Designing a minibinder against a bacterial C_GCAxxG_C_C family protein

The starting design is a 68-residue helical minibinder that rests its third and fourth helices against a bacterial C_GCAxxG_C_C family protein. All structures and binding outcomes described here come from computation, and none has been measured.

Target sequence: MKFDHTEKAVSLFTQGYNCAQSVFVAFSDVTGMDEELAKRLSSSFGAGMGRMREVCGACSGMFMVAGILYGQGTELDDNLKAAHYQRIQYLAEKFRKAHEAIICRDLLKGLAVTSTPTPEKRTEQYYRVRPCVKFVKTAAEILDRYFKDNPPVR

Starting design: QDYEEIIKMSDDEFKEWVKEFAGGEEEVIEIADLAFDKFKKNVEDEEEERDARENVVFIVEFFLEKLQ

Structure prediction before any mutation:
Amino acid sequence: MKFDHTEKAVSLFTQGYNCAQSVFVAFSDVTGMDEELAKRLSSSFGAGMGRMREVCGACSGMFMVAGILYGQGTELDDNLKAAHYQRIQYLAEKFRKAHEAIICRDLLKGLAVTSTPTPEKRTEQYYRVRPCVKFVKTAAEILDRYFKDNPPVR
Amino acid sequence: QDYEEIIKMSDDEFKEWVKEFAGGEEEVIEIADLAFDKFKKNVEDEEEERDARENVVFIVEFFLEKLQ
Repeated sequence: MKFDHTEKAVSLFTQGYNCAQSVFVAFSDVTGMDEELAKRLSSSFGAGMGRMREVCGACSGMFMVAGILYGQGTELDDNLKAAHYQRIQYLAEKFRKAHEAIICRDLLKGLAVTSTPTPEKRTEQYYRVRPCVKFVKTAAEILDRYFKDNPPVR
Repeated sequence: QDYEEIIKMSDDEFKEWVKEFAGGEEEVIEIADLAFDKFKKNVEDEEEERDARENVVFIVEFFLEKLQ
């Protein structure tokens, strides 16, 4: 069982898979999901959900991994549902702290944390300078850390 | 990394620059070249060109770190 999936996630991205596929498929060894099925299921979530620039594909992939490992399945229990939503919010906050947002269009705009950006750095091009592979690596790191600290009961 | 310089290069100039940036590590260079070719297929404007090249630079840095 691996505790470092960042290399596989980045490698999948270099091969041409989208951000969601890269993160989700990289964790197939711990989710047990068939890789072809994982690729197909996650394919919808690249480019912020099919180019809508909504939730970042790397985040979507991260949430899908967490769903398989920790999510409620057949047992219907409001406390389990709430606990899982809190888990998702925790993962999202870790990503937001690293990259300032979880929404694709906001990430592409490069919402800088500097208190006084120069006027020239506020151009549309300045706000687009966030390479997608960085998000893939971050999502895998967050999941690896979470998985190591919170082994699933499975 | 000074991304403004690498954006102005031709594709061939960028590939040569990557070889030096990767420190001559052949496995990393091969990964970077393949990635760049994949990313270029979707480039339609200068912003996408910048994105492609920045992704390649990050990929090189990532795999160089893994060799340590």

Binder helix 4 supplies most of the interface. Its F58, I59, F62 and F63 cover a patch that includes target V10, T14, V133 and K137, while its N55 hydrogen-bonds to the backbone of target C132 and V133. On either side, binder D51 and K66 form salt bridges with target R128 and D4, respectively. Helix 3 lays I31, A35, K38 and F39 along target F13 to Q15. Each candidate is built from, and compared with, the best design so far, called the template.

Candidate 1. I59L/F62E, both in helix 4, is predicted to weaken binding greatly. In the template, I59 lies against target T14 and V133, and F62 covers target T6, E7, V10 and K137. The candidate cannot be placed reliably, so its new contacts are unknown. Glutamate probably makes a poor substitute for a ring on this partly nonpolar patch, though leucine's different branching may also matter.

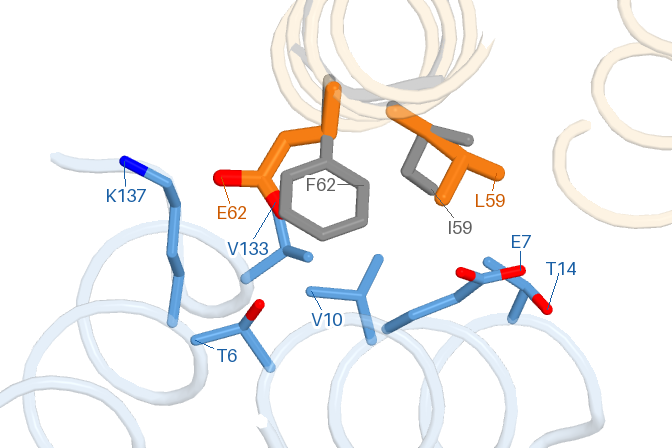
I59L/F62E laid onto the template's pose near target T6, E7, V10, T14, V133 and K137, with old side chains gray, new ones orange and target residues blue. Throughout, dashed lines are the polar contacts of just the one model drawn; a bond that most other predictions lack is treated as absent in the text.

Candidate 2. With N55R/K66H, predicted binding is much weaker. Both changes replace polar anchors on helix 4: N55 bonds to the target backbone, and K66 reaches target D4 and T6. No dependable pose emerges. Arginine may be too long for asparagine's place, while histidine is shorter than lysine and usually uncharged.

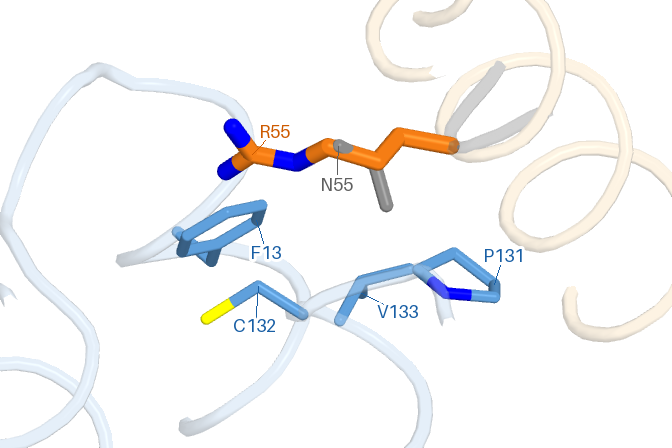
N55R overlaid on the template's pose, with target F13, P131, C132 and V133.

Candidate 3. F58W/K66H is predicted to weaken binding sharply. Binder F58 sits against target V133, K134 and K137, where lysine's hydrocarbon stem can support a ring. Tryptophan may be too bulky, but the candidate's placement is uncertain. K66H also appears in candidate 2 and could account for both losses.

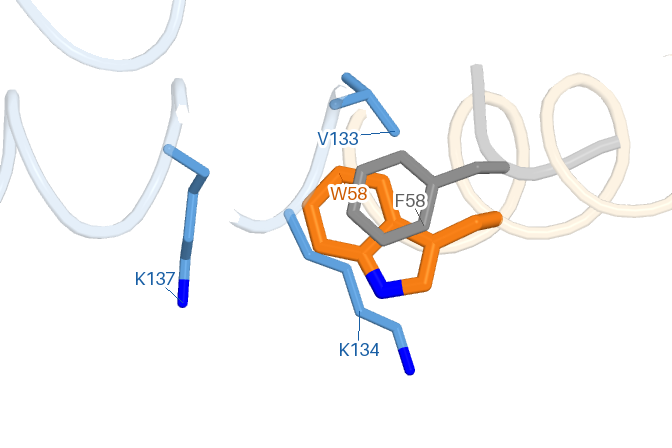
F58W beside target V133, K134 and K137.

Candidate 4. A large drop in predicted binding follows A35V/F62R. The small A35 of helix 3 meets target T14, and a branched valine could crowd that approach. Arginine at 62 would trade the ring's packing for a positive charge near target K137. Either is plausible, and there is no trustworthy pose to consult.

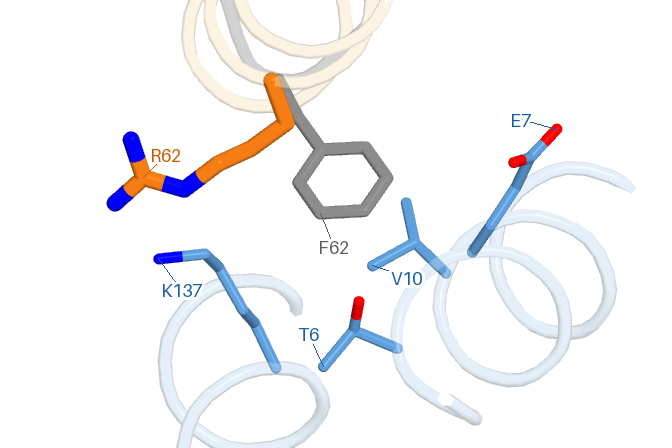
F62R laid onto the template's pose among target T6, E7, V10 and K137.

Candidate 5. K38S/E47D leaves predicted binding about the same. On helix 3, K38 leans on target Q15, whereas serine only grazes that region. On helix 4, aspartate keeps E47's contact with target R128 and adds a salt bridge. These peripheral changes may be minor or may offset each other, and neither is kept.

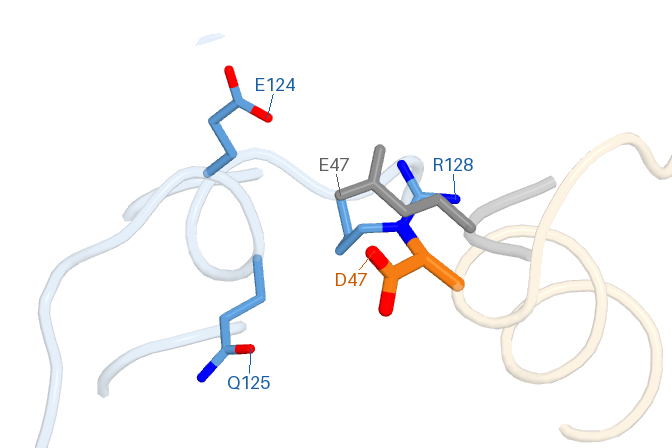
E47D with target E124, Q125 and R128.

Candidate 6. D45W/F62M is predicted to weaken binding. Binder D45 lies in a loop with no lasting target contact, and neither new side chain can be located with confidence. Methionine remains nonpolar but lacks phenylalanine's flat, rigid face. That could explain a milder loss than with charged residues at 62, although the accompanying changes differ.

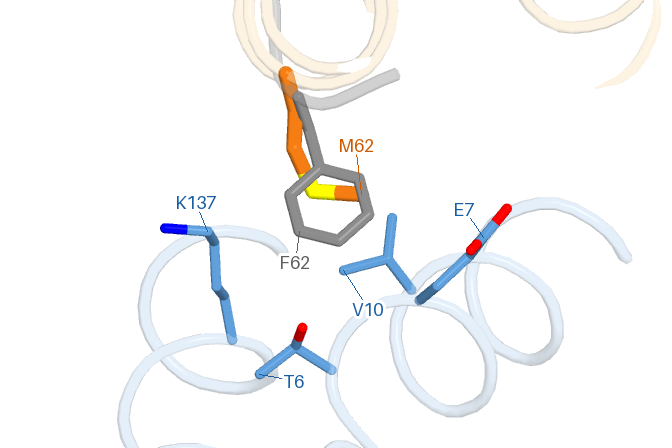
F62M next to target T6, E7, V10 and K137.

Candidate 7. Y3W/F39L is predicted to strengthen binding. Leucine on helix 3 touches target F13, as phenylalanine does, and position 3 on helix 1 has no steady contact before or after. Elsewhere, binder K38 gains contact with target G16, and binder K66 loses its hydrogen bond to target T6. The smaller leucine may let helix 3 settle better, but the contacts do not clearly explain the gain. Both changes enter the template.

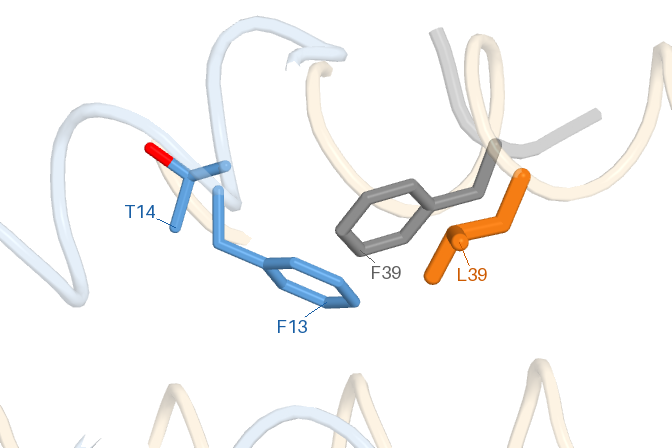
F39L beside target F13 and T14.

Candidate 8. Predicted binding strengthens with D51Q. In the current template, D51 of helix 4 no longer holds any steady target contact. Glutamine lies against target L108, V129 and P131 and hydrogen-bonds to the backbone of R130 and C132. Its longer, neutral side chain can both donate and accept hydrogen bonds, which probably suits this stretch of backbone. Binder W3, E48 and R50 also gain contacts with target R128, R53 and Y127, respectively. D51Q is carried forward.

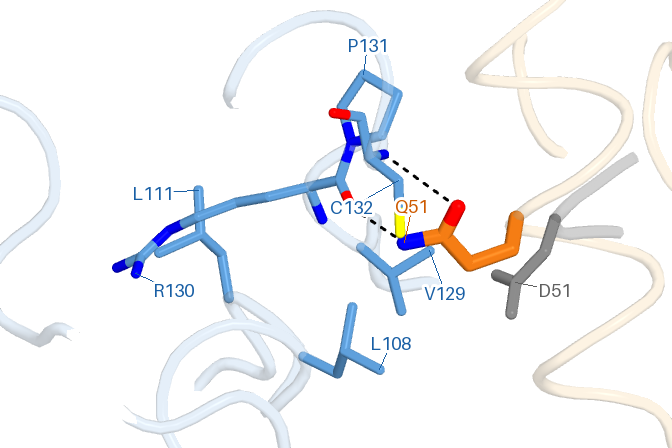
D51Q among target L108, L111, V129, R130, P131 and C132.

Candidate 9. I59M is predicted to weaken binding severely. Methionine touches the same target residues as isoleucine: F13, T14 and V133. Farther along helix 4, however, R50 and Q51 lose their hydrogen bonds to the backbone of target Y127 and R130, and Q51 parts from target V129. The compact, branched isoleucine may seat the helix in a way that flexible methionine cannot, even with the same neighbours.

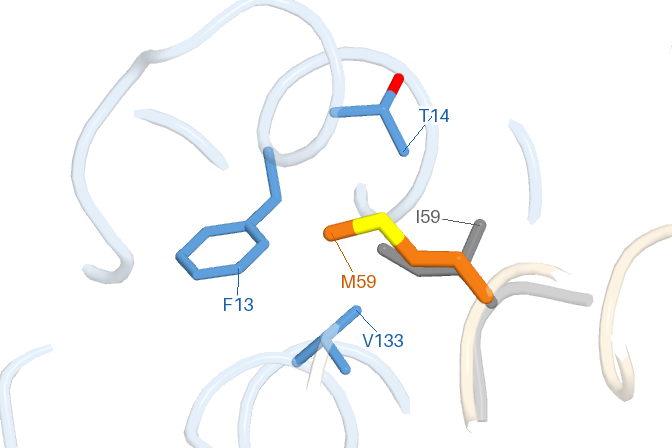
I59M with target F13, T14 and V133.

Candidate 10. For L39R/F58R, the prediction is far weaker binding. The template's L39 rests on target F13, and its F58 on target V133, K134 and K137. The candidate has no reliable placement. Both changes put charge where nonpolar packing occurs, and arginine at 58 might also be repelled by the target lysines.

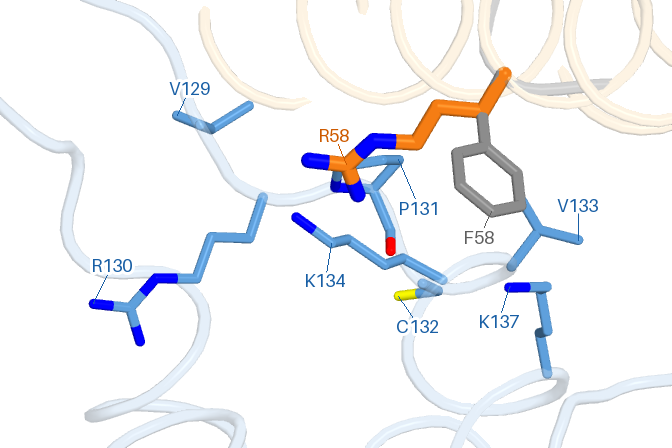
F58R overlaid on the template's pose, with target V129 to K134 and K137.

Candidate 11. E48Y/N55Y weakens predicted binding by a wide margin. Binder E48 gives up salt bridges to target R51 and R53, and its replacement meets target Y126. Tyrosine at 55 still touches target F13 and V133 but lacks asparagine's backbone hydrogen bonds. The binder shifts, taking its I31 and A35 off target T14. Added aromatic surface apparently does not compensate for well-matched polar contacts.

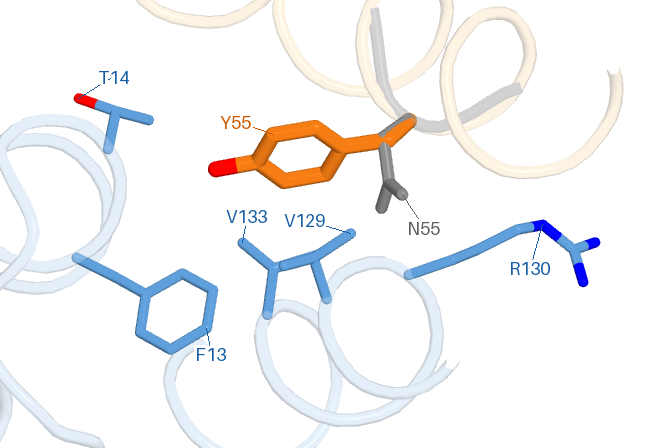
N55Y with the old binder laid onto the new pose, near target F13, T14, V129, R130 and V133.

Candidate 12. R50N/F62D is predicted to weaken binding greatly. R50 on helix 4 lies against target Y127 and bonds to its backbone, which the shorter asparagine may not reach. Aspartate is small and charged, a poor stand-in for the ring over target V10. The pose is unresolved, but the result agrees with the earlier losses whenever F62 is replaced.

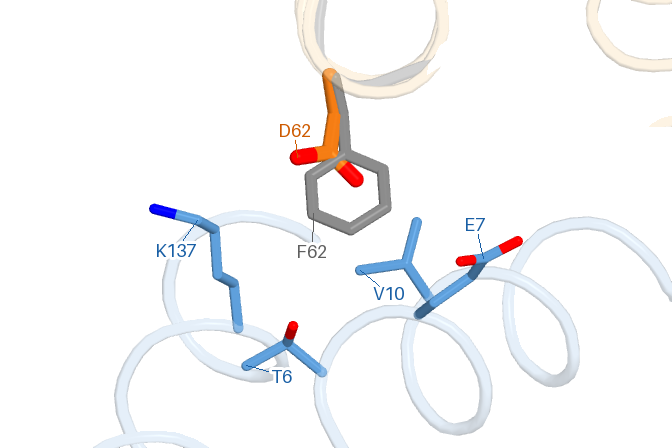
F62D laid onto the template's pose by target T6, E7, V10 and K137.

Candidate 13. I7F makes no appreciable difference to predicted binding. Neither side chain at this helix 1 position holds a steady target contact. Binder R50 loses its hydrogen bond to target Y127, and binder Q51 its contacts with target P131 and C132, suggesting that these particular interactions are dispensable. The template stays as it is.

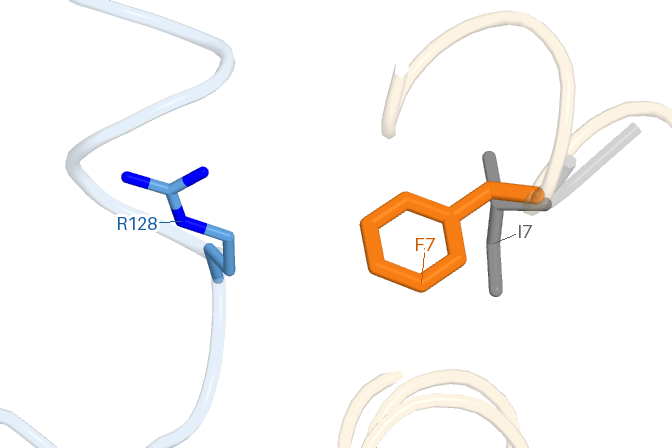
I7F with target R128.

Candidate 14. Binding is predicted to weaken with K38L/L39E, both on helix 3. Leucine at 38 keeps contact with target Q15 but loses G16. Position 39 leaves target F13, and its glutamate forms a salt bridge and a backbone hydrogen bond with target R130. The binder moves, and its E44 and E48 lose their salt bridges to target R51. The new charge pair seems to come at the expense of a better overall fit.

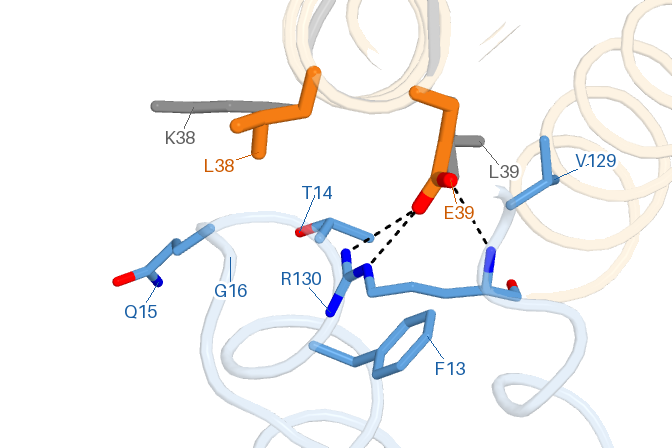
K38L/L39E with the old binder laid onto the new pose, beside target F13 to G16, V129 and R130.

Candidate 15. A35Q/E47F brings a steep fall in predicted binding. Binder A35 sits against target T14, while E47 only brushes target L108 and V129. The new side chains cannot be placed with confidence. As in candidate 4, a larger residue at 35 may hold helix 3 away from the target, though phenylalanine at 47 could contribute.

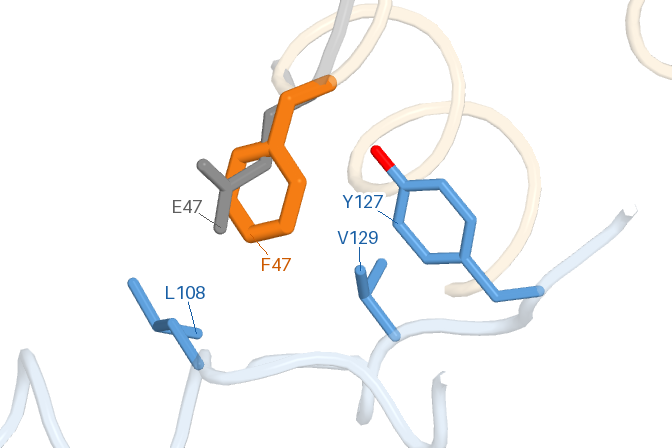
E47F overlaid on the template's pose, with target L108, Y127 and V129.

Candidate 16. I7F/E54A is predicted to strengthen binding. On helix 4, E54 touches target R128, V129 and P131 and forms a salt bridge with R128, whereas alanine keeps only P131. Binder F7 now reaches target L111, and binder W3 moves from target R128 to V129. Because I7F alone is neutral, the gain appears to depend on E54A, by itself or together with F7. Trimming the glutamate may let the helix 1 rings reach nonpolar loop residues on the target. Both changes join the template.

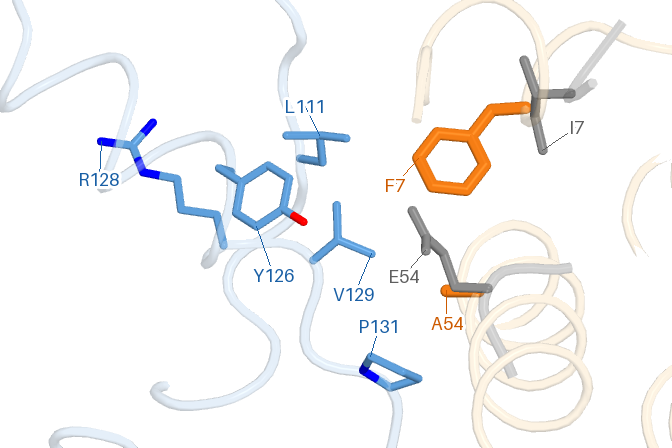
I7F/E54A near target L111, Y126, R128, V129 and P131.

Candidate 17. With D33N, predicted binding is essentially unchanged. This helix 3 position makes no lasting target contact as either aspartate or asparagine, so its charge probably matters little to the interface. The change is not kept.

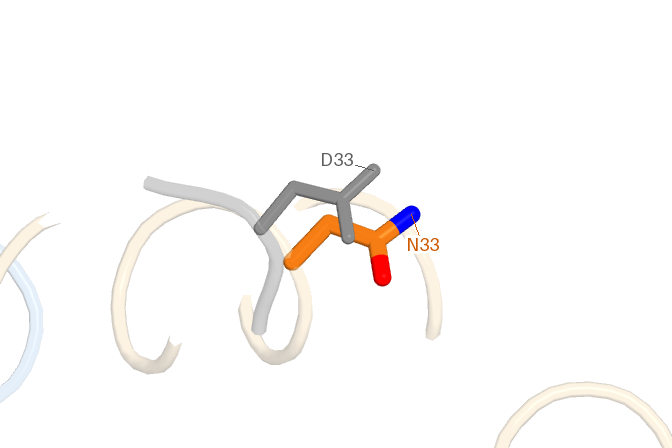
D33N, with no target residue close enough to be drawn.

The best design overall is candidate 16, which carries Y3W/I7F/F39L/D51Q/E54A. It is predicted to bind far more strongly than the starting design, and its interface is modelled with confidence.

Final design: QDWEEIFKMSDDEFKEWVKEFAGGEEEVIEIADLAFDKLKKNVEDEEEERQARANVVFIVEFFLEKLQ

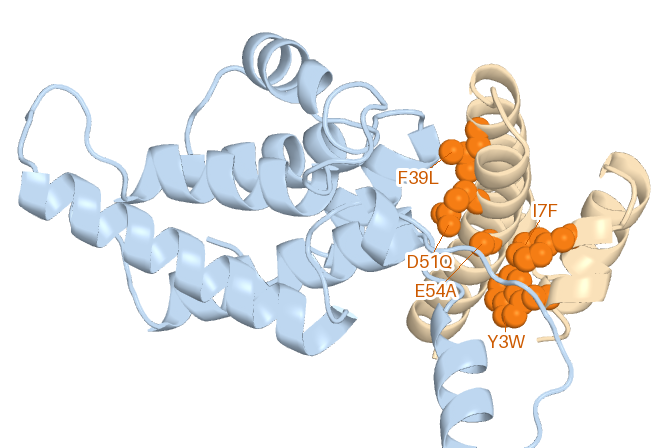
The whole final complex, with the target pale blue, the binder pale orange and the side chains that differ from the start as orange spheres.

For this target, the predictions favor a nonpolar core on binder helix 4: phenylalanine at 58 against target V133 and the nearby lysines, isoleucine at 59 against target F13, T14 and V133, and phenylalanine at 62 over target V10. The evidence is most direct at 59, since 58 and 62 change only alongside other positions.

Beside that core, they favor neutral amides, binder Q51 and N55, that hydrogen-bond to the backbone around target C132, and acidic residues at binder 44 and 48 facing the target's R51 and R53. Helix 3 appears best served by a small residue at 35 and a nonpolar one such as leucine at 39. Alanine at binder 54, combined with aromatic rings at 3 and 7, extends the packing to target V129 and L111.

The predictions argue against methionine at binder 59 and, on the evidence of paired changes, against charge at 39, 58 or 62, extra bulk at 35 or 55, and histidine in place of K66. An added salt bridge is no guarantee of stronger predicted binding here, where close nonpolar fit and hydrogen bonds to the target backbone appear to count for more.